The target is a BolA family transcriptional regulator from Alphaproteobacteria.

Target sequence: MSVQEQIEAKLRAALSPELLEVENQSHLHAGHAGSPNSGESHFRVTLKVEALNGLSRVERYRKVHAILQAELDGPVHALSLNFVTD

Starting minibinder sequence: QSNLDYKGSPLLQFLKPFLEREYRKLKAGMGYNANGAIAAVEEVIEFIEKDIKTDDDRKGLKIAKKYAKKLKADKKNYKKIFIEFFKDFGVIQ

Computed backbone of the complex, before any changes:
Amino acid sequence: MSVQEQIEAKLRAALSPELLEVENQSHLHAGHAGSPNSGESHFRVTLKVEALNGLSRVERYRKVHAILQAELDGPVHALSLNFVTD
Amino acid sequence: QSNLDYKGSPLLQFLKPFLEREYRKLKAGMGYNANGAIAAVEEVIEFIEKDIKTDDDRKGLKIAKKYAKKLKADKKNYKKIFIEFFKDFGVIQ
Repeated sequence: MSVQEQIEAKLRAALSPELLEVENQSHLHAGHAGSPNSGESHFRVTLKVEALNGLSRVERYRKVHAILQAELDGPVHALSLNFVTD
Repeated sequence: QSNLDYKGSPLLQFLKPFLEREYRKLKAGMGYNANGAIAAVEEVIEFIEKDIKTDDDRKGLKIAKKYAKKLKADKKNYKKIFIEFFKDFGVIQ
């Protein structure tokens, strides 16, 4: 299972999001062929999650980082999170 | 020496443990090169800019922008420059 697929599965299981998009952006930051490590180091995640309504942006970041701690301890150097609020 | 005051800034409080983890990866030789260091500092810039509120947020942003520029200008020495970023941002001594 790829790192992207692990991220998707963990977020779906933990948050039951109404919208989830996970984009691997590692090539944008590493010049295409020479990503920092695995080619799976930078992700943009777009979420719509009713359970996070009312939390500040920082609190929502903390929730997502806690769910994905293993990925962040390992191959993932950055998660750009976009929370959709309607 | 301008250590950031994190107590009044939720943004900086969030960034500190994240950056401590990235520093440990750098020190362990795990998955960094010049472009990766630039990308990490640029993510810090983006994160702060979205909710910038306090003077310490503005100081942190200035530090991050300074080091993104230094990293882009001298990729051969990225590791030294990135370590200086962690020091100035208050992640390490």

All structures and effects on binding described here are computed predictions, not measurements.

## Design 1

Changing binder Gln13 to Trp and Tyr32 to Leu leaves predicted affinity about the same. In helix 1, either side chain at position 13 only grazes target Arg62. In the loop, Leu32 rests against target His77 as Tyr did, suggesting that this contact needs no aromatic ring. The starting sequence remains the parent.

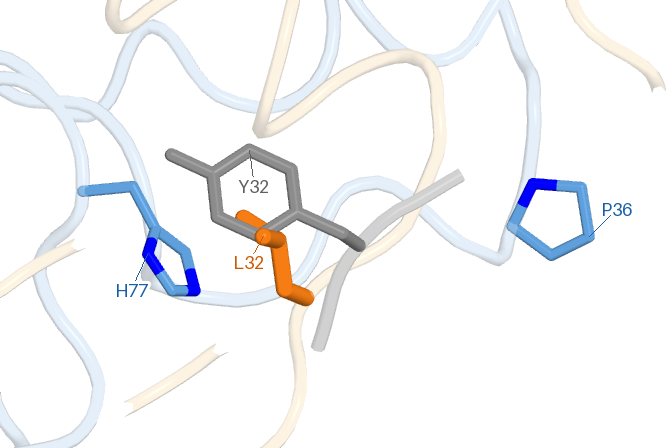
Tyr32 to Leu near target Pro36 and His77, with the old side chain gray, the new one orange and target residues blue. Here and below, any dashes link polar atoms that lie close in one sampled model; the text follows the consensus of the predictions, so the two can differ.

## Design 2

The helix 1 substitution Arg21 to Ile has little predicted effect and is not kept. Arg forms a salt bridge with target Asp73 and a hydrogen bond to the target's Leu72 backbone. Ile only skims these residues, so both polar contacts appear dispensable.

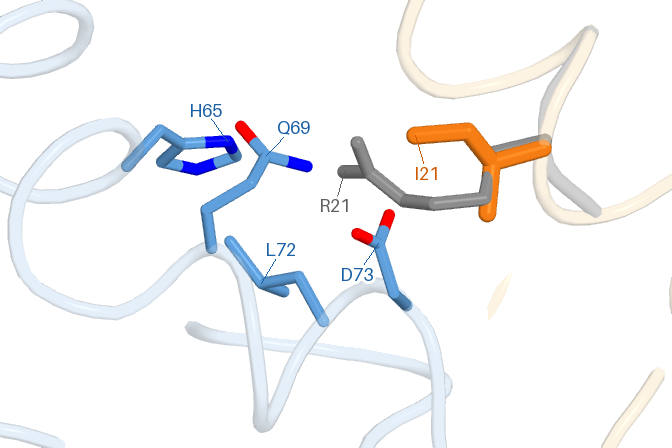
Arg21 to Ile beside target His65, Gln69, Leu72 and Asp73.

## Design 3

With Phe14 to Tyr and Lys50 to Trp, predicted affinity falls sharply. In the parent sequence, Phe14 sits against target Tyr61, Arg62 and His65, while Lys50 in helix 2 meets target Arg57. The variant cannot be placed reliably, and either the added hydroxyl or the bulky Trp could be responsible.

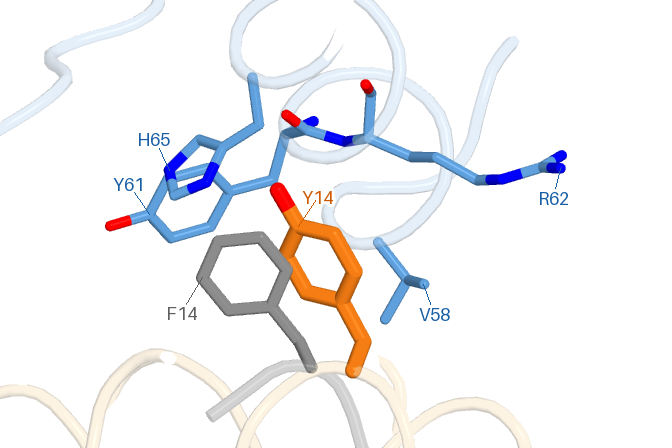
Phe14 to Tyr among target Val58, Tyr61, Arg62 and His65.

## Design 4

Combining Lys25 to Thr in helix 1 with Glu43 to Val in helix 2 is predicted to weaken binding greatly. Lys25 donates hydrogen bonds to the backbone of target Leu72, Gly74 and Val76, whereas Glu43 hardly reaches the target. Thr is probably too short to replace Lys, but the modelled complex is uncertain and neither substitution is isolated.

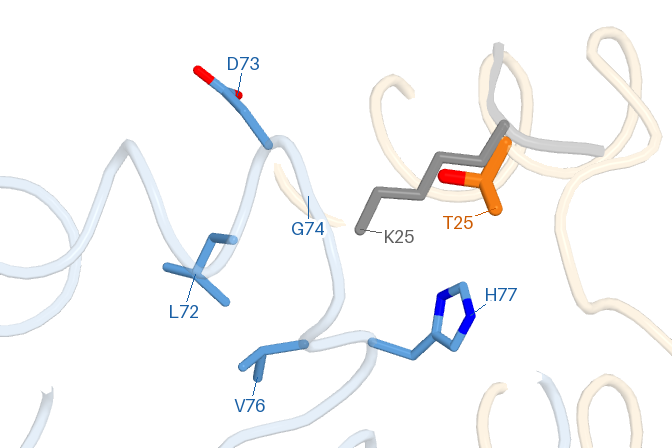
Lys25 to Thr, overlaid on the parent pose, with target Leu72, Gly74, Val76 and His77.

## Design 5

The Arg21 to Ser variant is expected to be a much weaker binder, and it has no dependable placement on the target. Since Ile was tolerated, losing the salt bridge to target Asp73 is an insufficient explanation. This parent may need a larger or more helix-favoring residue here.

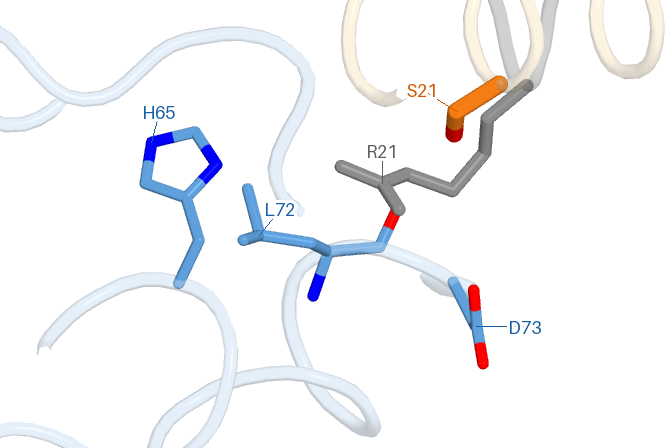
Arg21 to Ser, overlaid on the parent pose, with target His65, Leu72 and Asp73.

## Design 6

Predicted affinity rises with Tyr32 to Ile, and this design becomes the parent sequence. Ile keeps the loop against target His77, while binder Lys25 gains contact with target Gly74 and binder Glu46 forms a salt bridge with target Arg44. Branching close to the backbone may help Ile settle the loop.

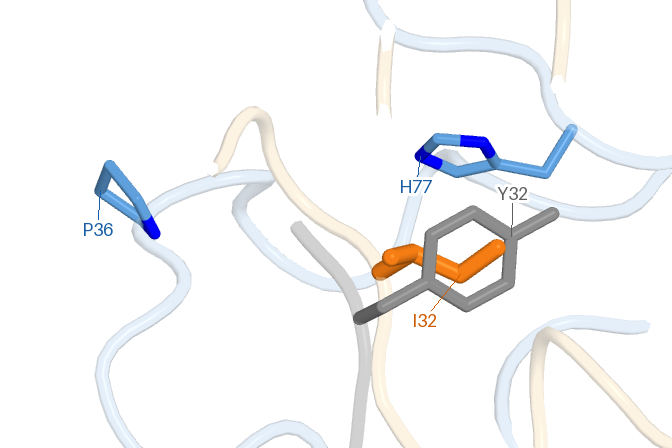
Tyr32 to Ile next to target Pro36 and His77.

## Design 7

Phe47 to Leu, in helix 2, is predicted to weaken binding severely. Leu still touches target Tyr61 but loses the packing and backbone hydrogen bond with target Arg57. That arginine also loses its salt bridge to binder Asp51 and lies near the like charge of binder Lys50. A ring at position 47 may help seat this end of the helix.

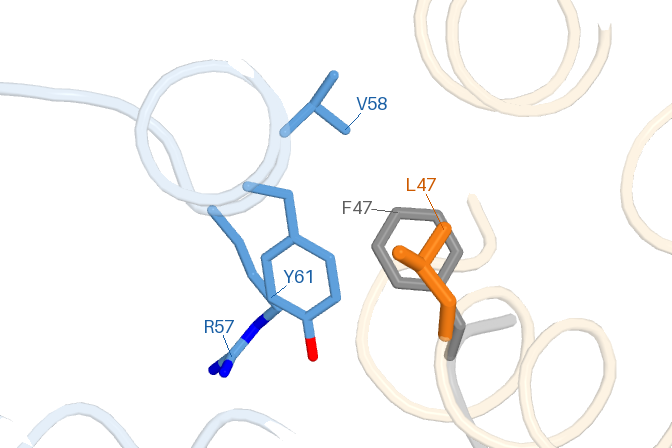
Phe47 to Leu near target Arg57, Val58 and Tyr61.

## Design 8

Changing Lys25 to Asn causes a large fall in predicted affinity, and no reliable complex emerges. Shorter and uncharged, Asn probably cannot reach the backbone carbonyls of target Leu72, Gly74 and Val76 that gather around the Lys amine. The same reasoning fits Thr in design 4.

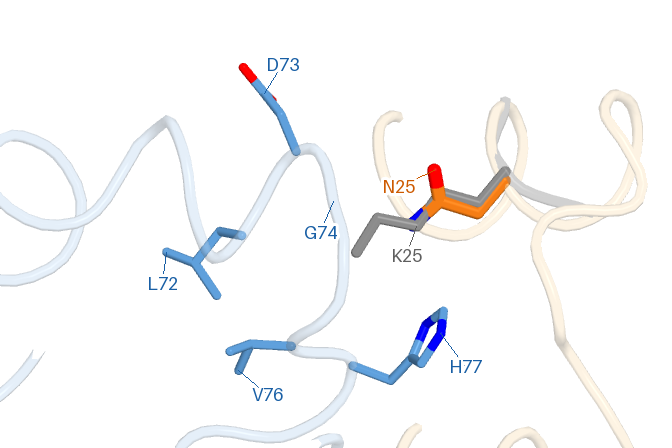
Lys25 to Asn, overlaid on the parent pose, with target Leu72, Gly74, Val76 and His77.

## Design 9

Ala39 to Ser, in helix 2, is expected to give a weaker binder. Ala contacts target His29 and His42. Ser adds a hydrogen bond to His42 but gives up His29, and binder Asn35 loses its bond to the target's Ala30 backbone. Accommodating the hydroxyl may cost more than its bond returns.

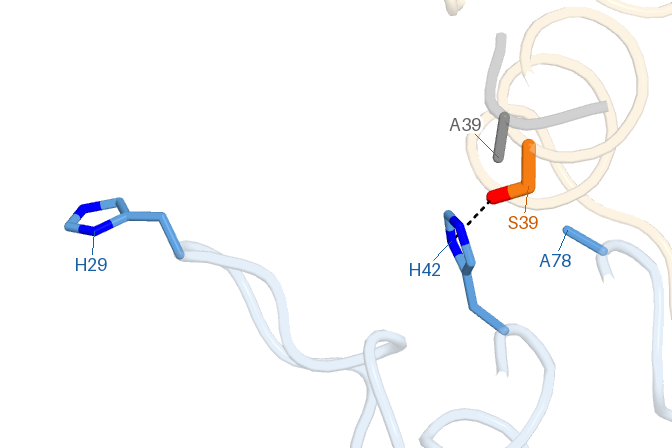
Ala39 to Ser beside target His29, His42 and Ala78.

## Design 10

With Ala39 to Gly, predicted affinity is essentially unchanged, and Ala is retained. Gly gives up the packing against target His29 and His42. The methyl group therefore seems to contribute little, which points to the hydroxyl as the difficulty with Ser.

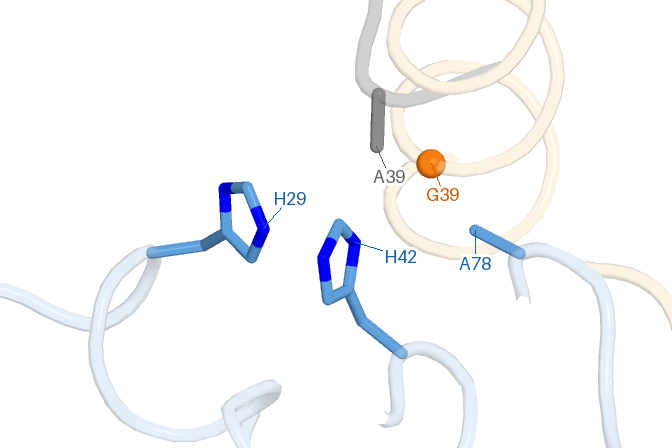
Ala39 to Gly beside target His29, His42 and Ala78.

## Design 11

The Ile32 to His variant is expected to bind about as well as its parent, so Ile stays. His also lies against target His77. A new hydrogen bond from the binder's Met30 backbone to that residue may offset the lost salt bridge between binder Glu46 and target Arg44.

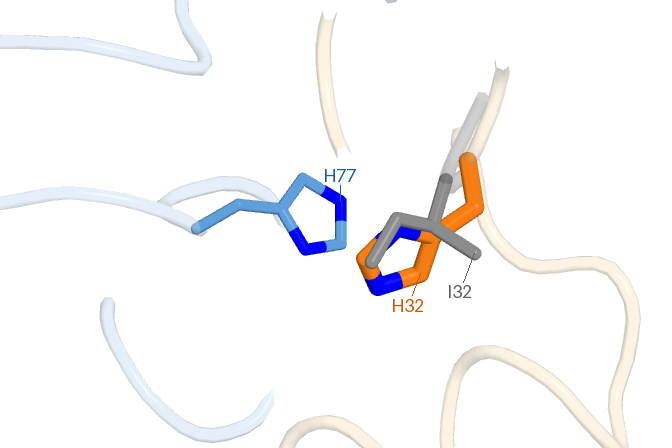
Ile32 to His with target His77.

## Design 12

Together, Glu43 to Asn and Phe47 to Tyr are predicted to strengthen binding greatly, and both enter the parent sequence. Where Glu simply touched target Leu79, Asn hydrogen bonds to its backbone and also contacts target Ala78. Tyr keeps a ring against target Tyr61 and exchanges the Arg57 contacts for hydrogen bonds to target His65 and the Leu79 backbone. Satisfying the polar backbone of this strand plausibly explains the gain, although neither substitution can be credited alone.

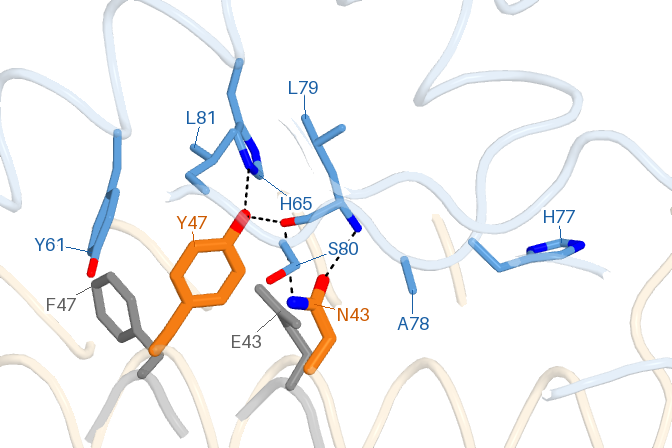
Phe47 to Tyr and Glu43 to Asn with target Tyr61, His65 and His77 through Leu81.

## Design 13

Predicted affinity falls steeply with Phe14 to Asp, and the binder's placement becomes uncertain. The Phe ring covers target Tyr61, Arg62 and His65. A small carboxylate probably cannot replace that surface and is costly to bury, even near an arginine.

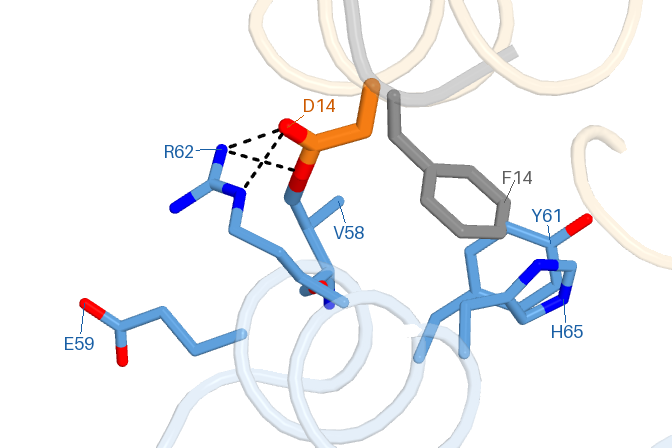
Phe14 to Asp among target Val58, Glu59, Tyr61, Arg62 and His65.

## Design 14

Gly36 to Thr, in helix 2, is expected to make a stronger binder and is carried forward. Gly scarcely meets target His77, whereas Thr packs against it, and binder Phe18 gains contact with target Leu72. The added side chain likely fills empty space beside the histidine.

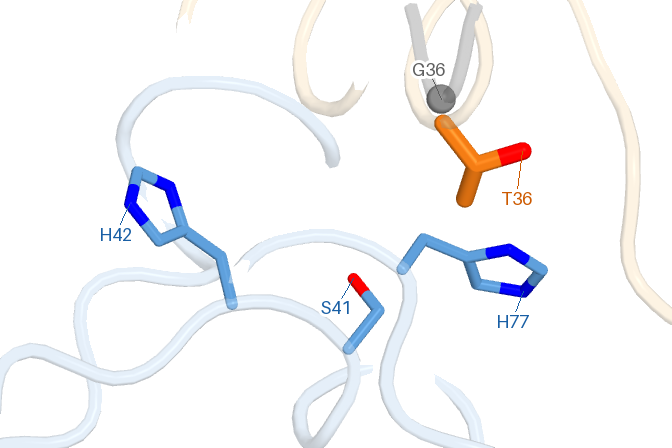
Gly36 to Thr near target Ser41, His42 and His77.

## Design 15

On the new parent sequence, Arg21 to Ser leaves predicted affinity about level and is not adopted. Ser lacks Arg's salt bridge to target Asp73 and bond to target His65, but it hydrogen bonds to Asp73 and the Leu72 backbone. The contrast with design 5 suggests that the intervening substitutions make the interface less reliant on this position.

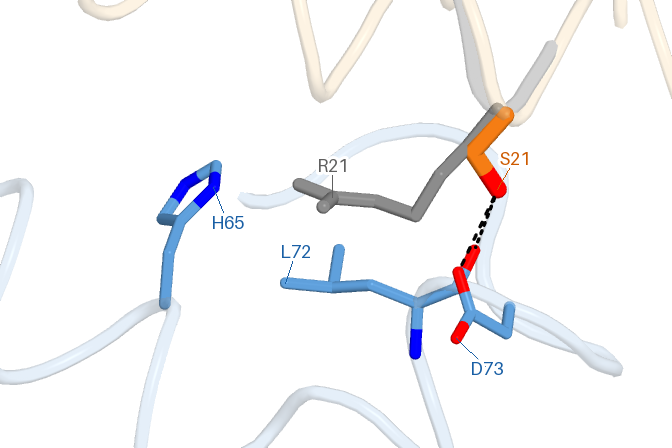
Arg21 to Ser with target His65, Leu72 and Asp73.

## Design 16

Tyr47 to Thr is predicted to weaken binding. Thr retains contact with target Tyr61 but loses the packing against target His65 and Leu81, along with the hydrogen bonds to His65 and the Leu79 backbone. A hydroxyl apparently needs the reach of the ring to be useful here.

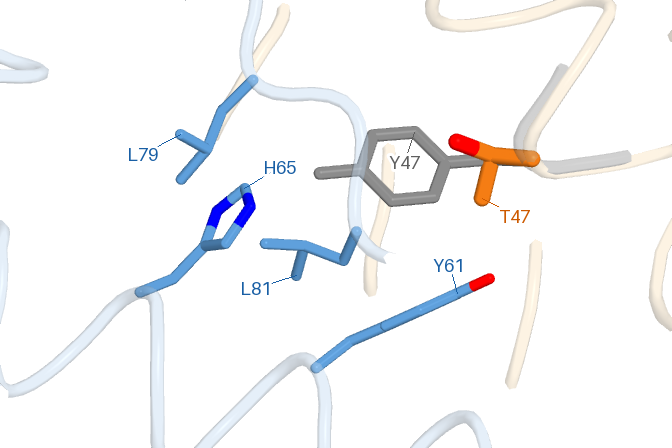
Tyr47 to Thr among target Tyr61, His65, Leu79 and Leu81.

## Design 17

The loop substitution Asn33 to Asp makes no appreciable difference to predicted affinity and is not kept. Neither residue holds a persistent contact with the target, which probably explains why the added charge is tolerated.

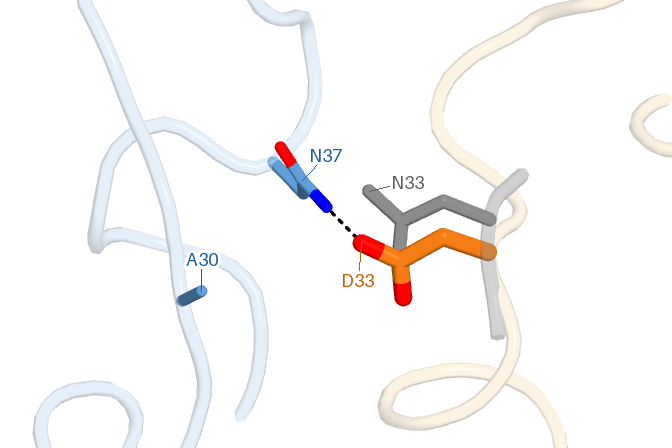
Asn33 to Asp with target Ala30 and Asn37.

## Best design and target preferences

Design 14 is the best overall. It carries Tyr32 to Ile, Gly36 to Thr, Glu43 to Asn and Phe47 to Tyr, has a confidently modelled interface, and is expected to be a much stronger binder than the starting sequence.

Final sequence: QSNLDYKGSPLLQFLKPFLEREYRKLKAGMGINANTAIAAVENVIEYIEKDIKTDDDRKGLKIAKKYAKKLKADKKNYKKIFIEFFKDFGVIQ

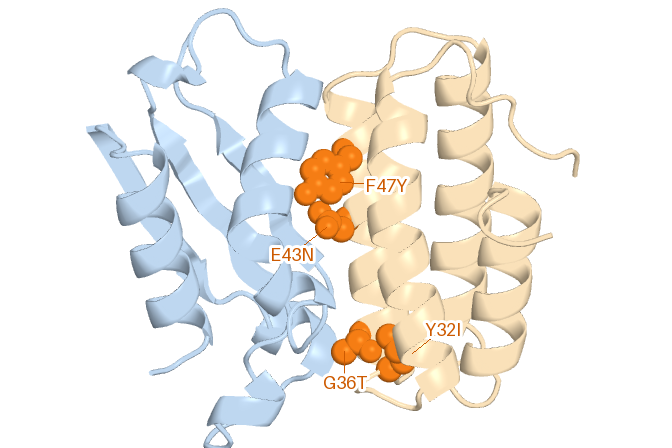
The final complex, with the target pale blue, the binder pale orange and side chains that differ from the start as orange spheres.

In binder helix 1, the predictions favor a nonpolar ring at position 14 against the target helix bearing Tyr61 and His65, and a long, positively charged Lys at 25 to reach the target backbone at Leu72, Gly74 and Val76. In helix 2, they favor Asn43 together with Tyr47, both hydrogen bonding to the target strand at Leu79. Around target His77, they favor compact branched side chains, Ile at 32 and Thr at 36.

The substitutions to avoid are Asp at 14, shorter neutral residues at 25, Ser at 39 and nonaromatic residues such as Leu or Thr at 47. Binder position 33 tolerates Asp, and position 21 can do without its salt bridge, although Ser is accepted there only in the improved interface. An added hydrogen bond does not by itself raise predicted affinity, and it appears most useful when the neighboring contacts are preserved.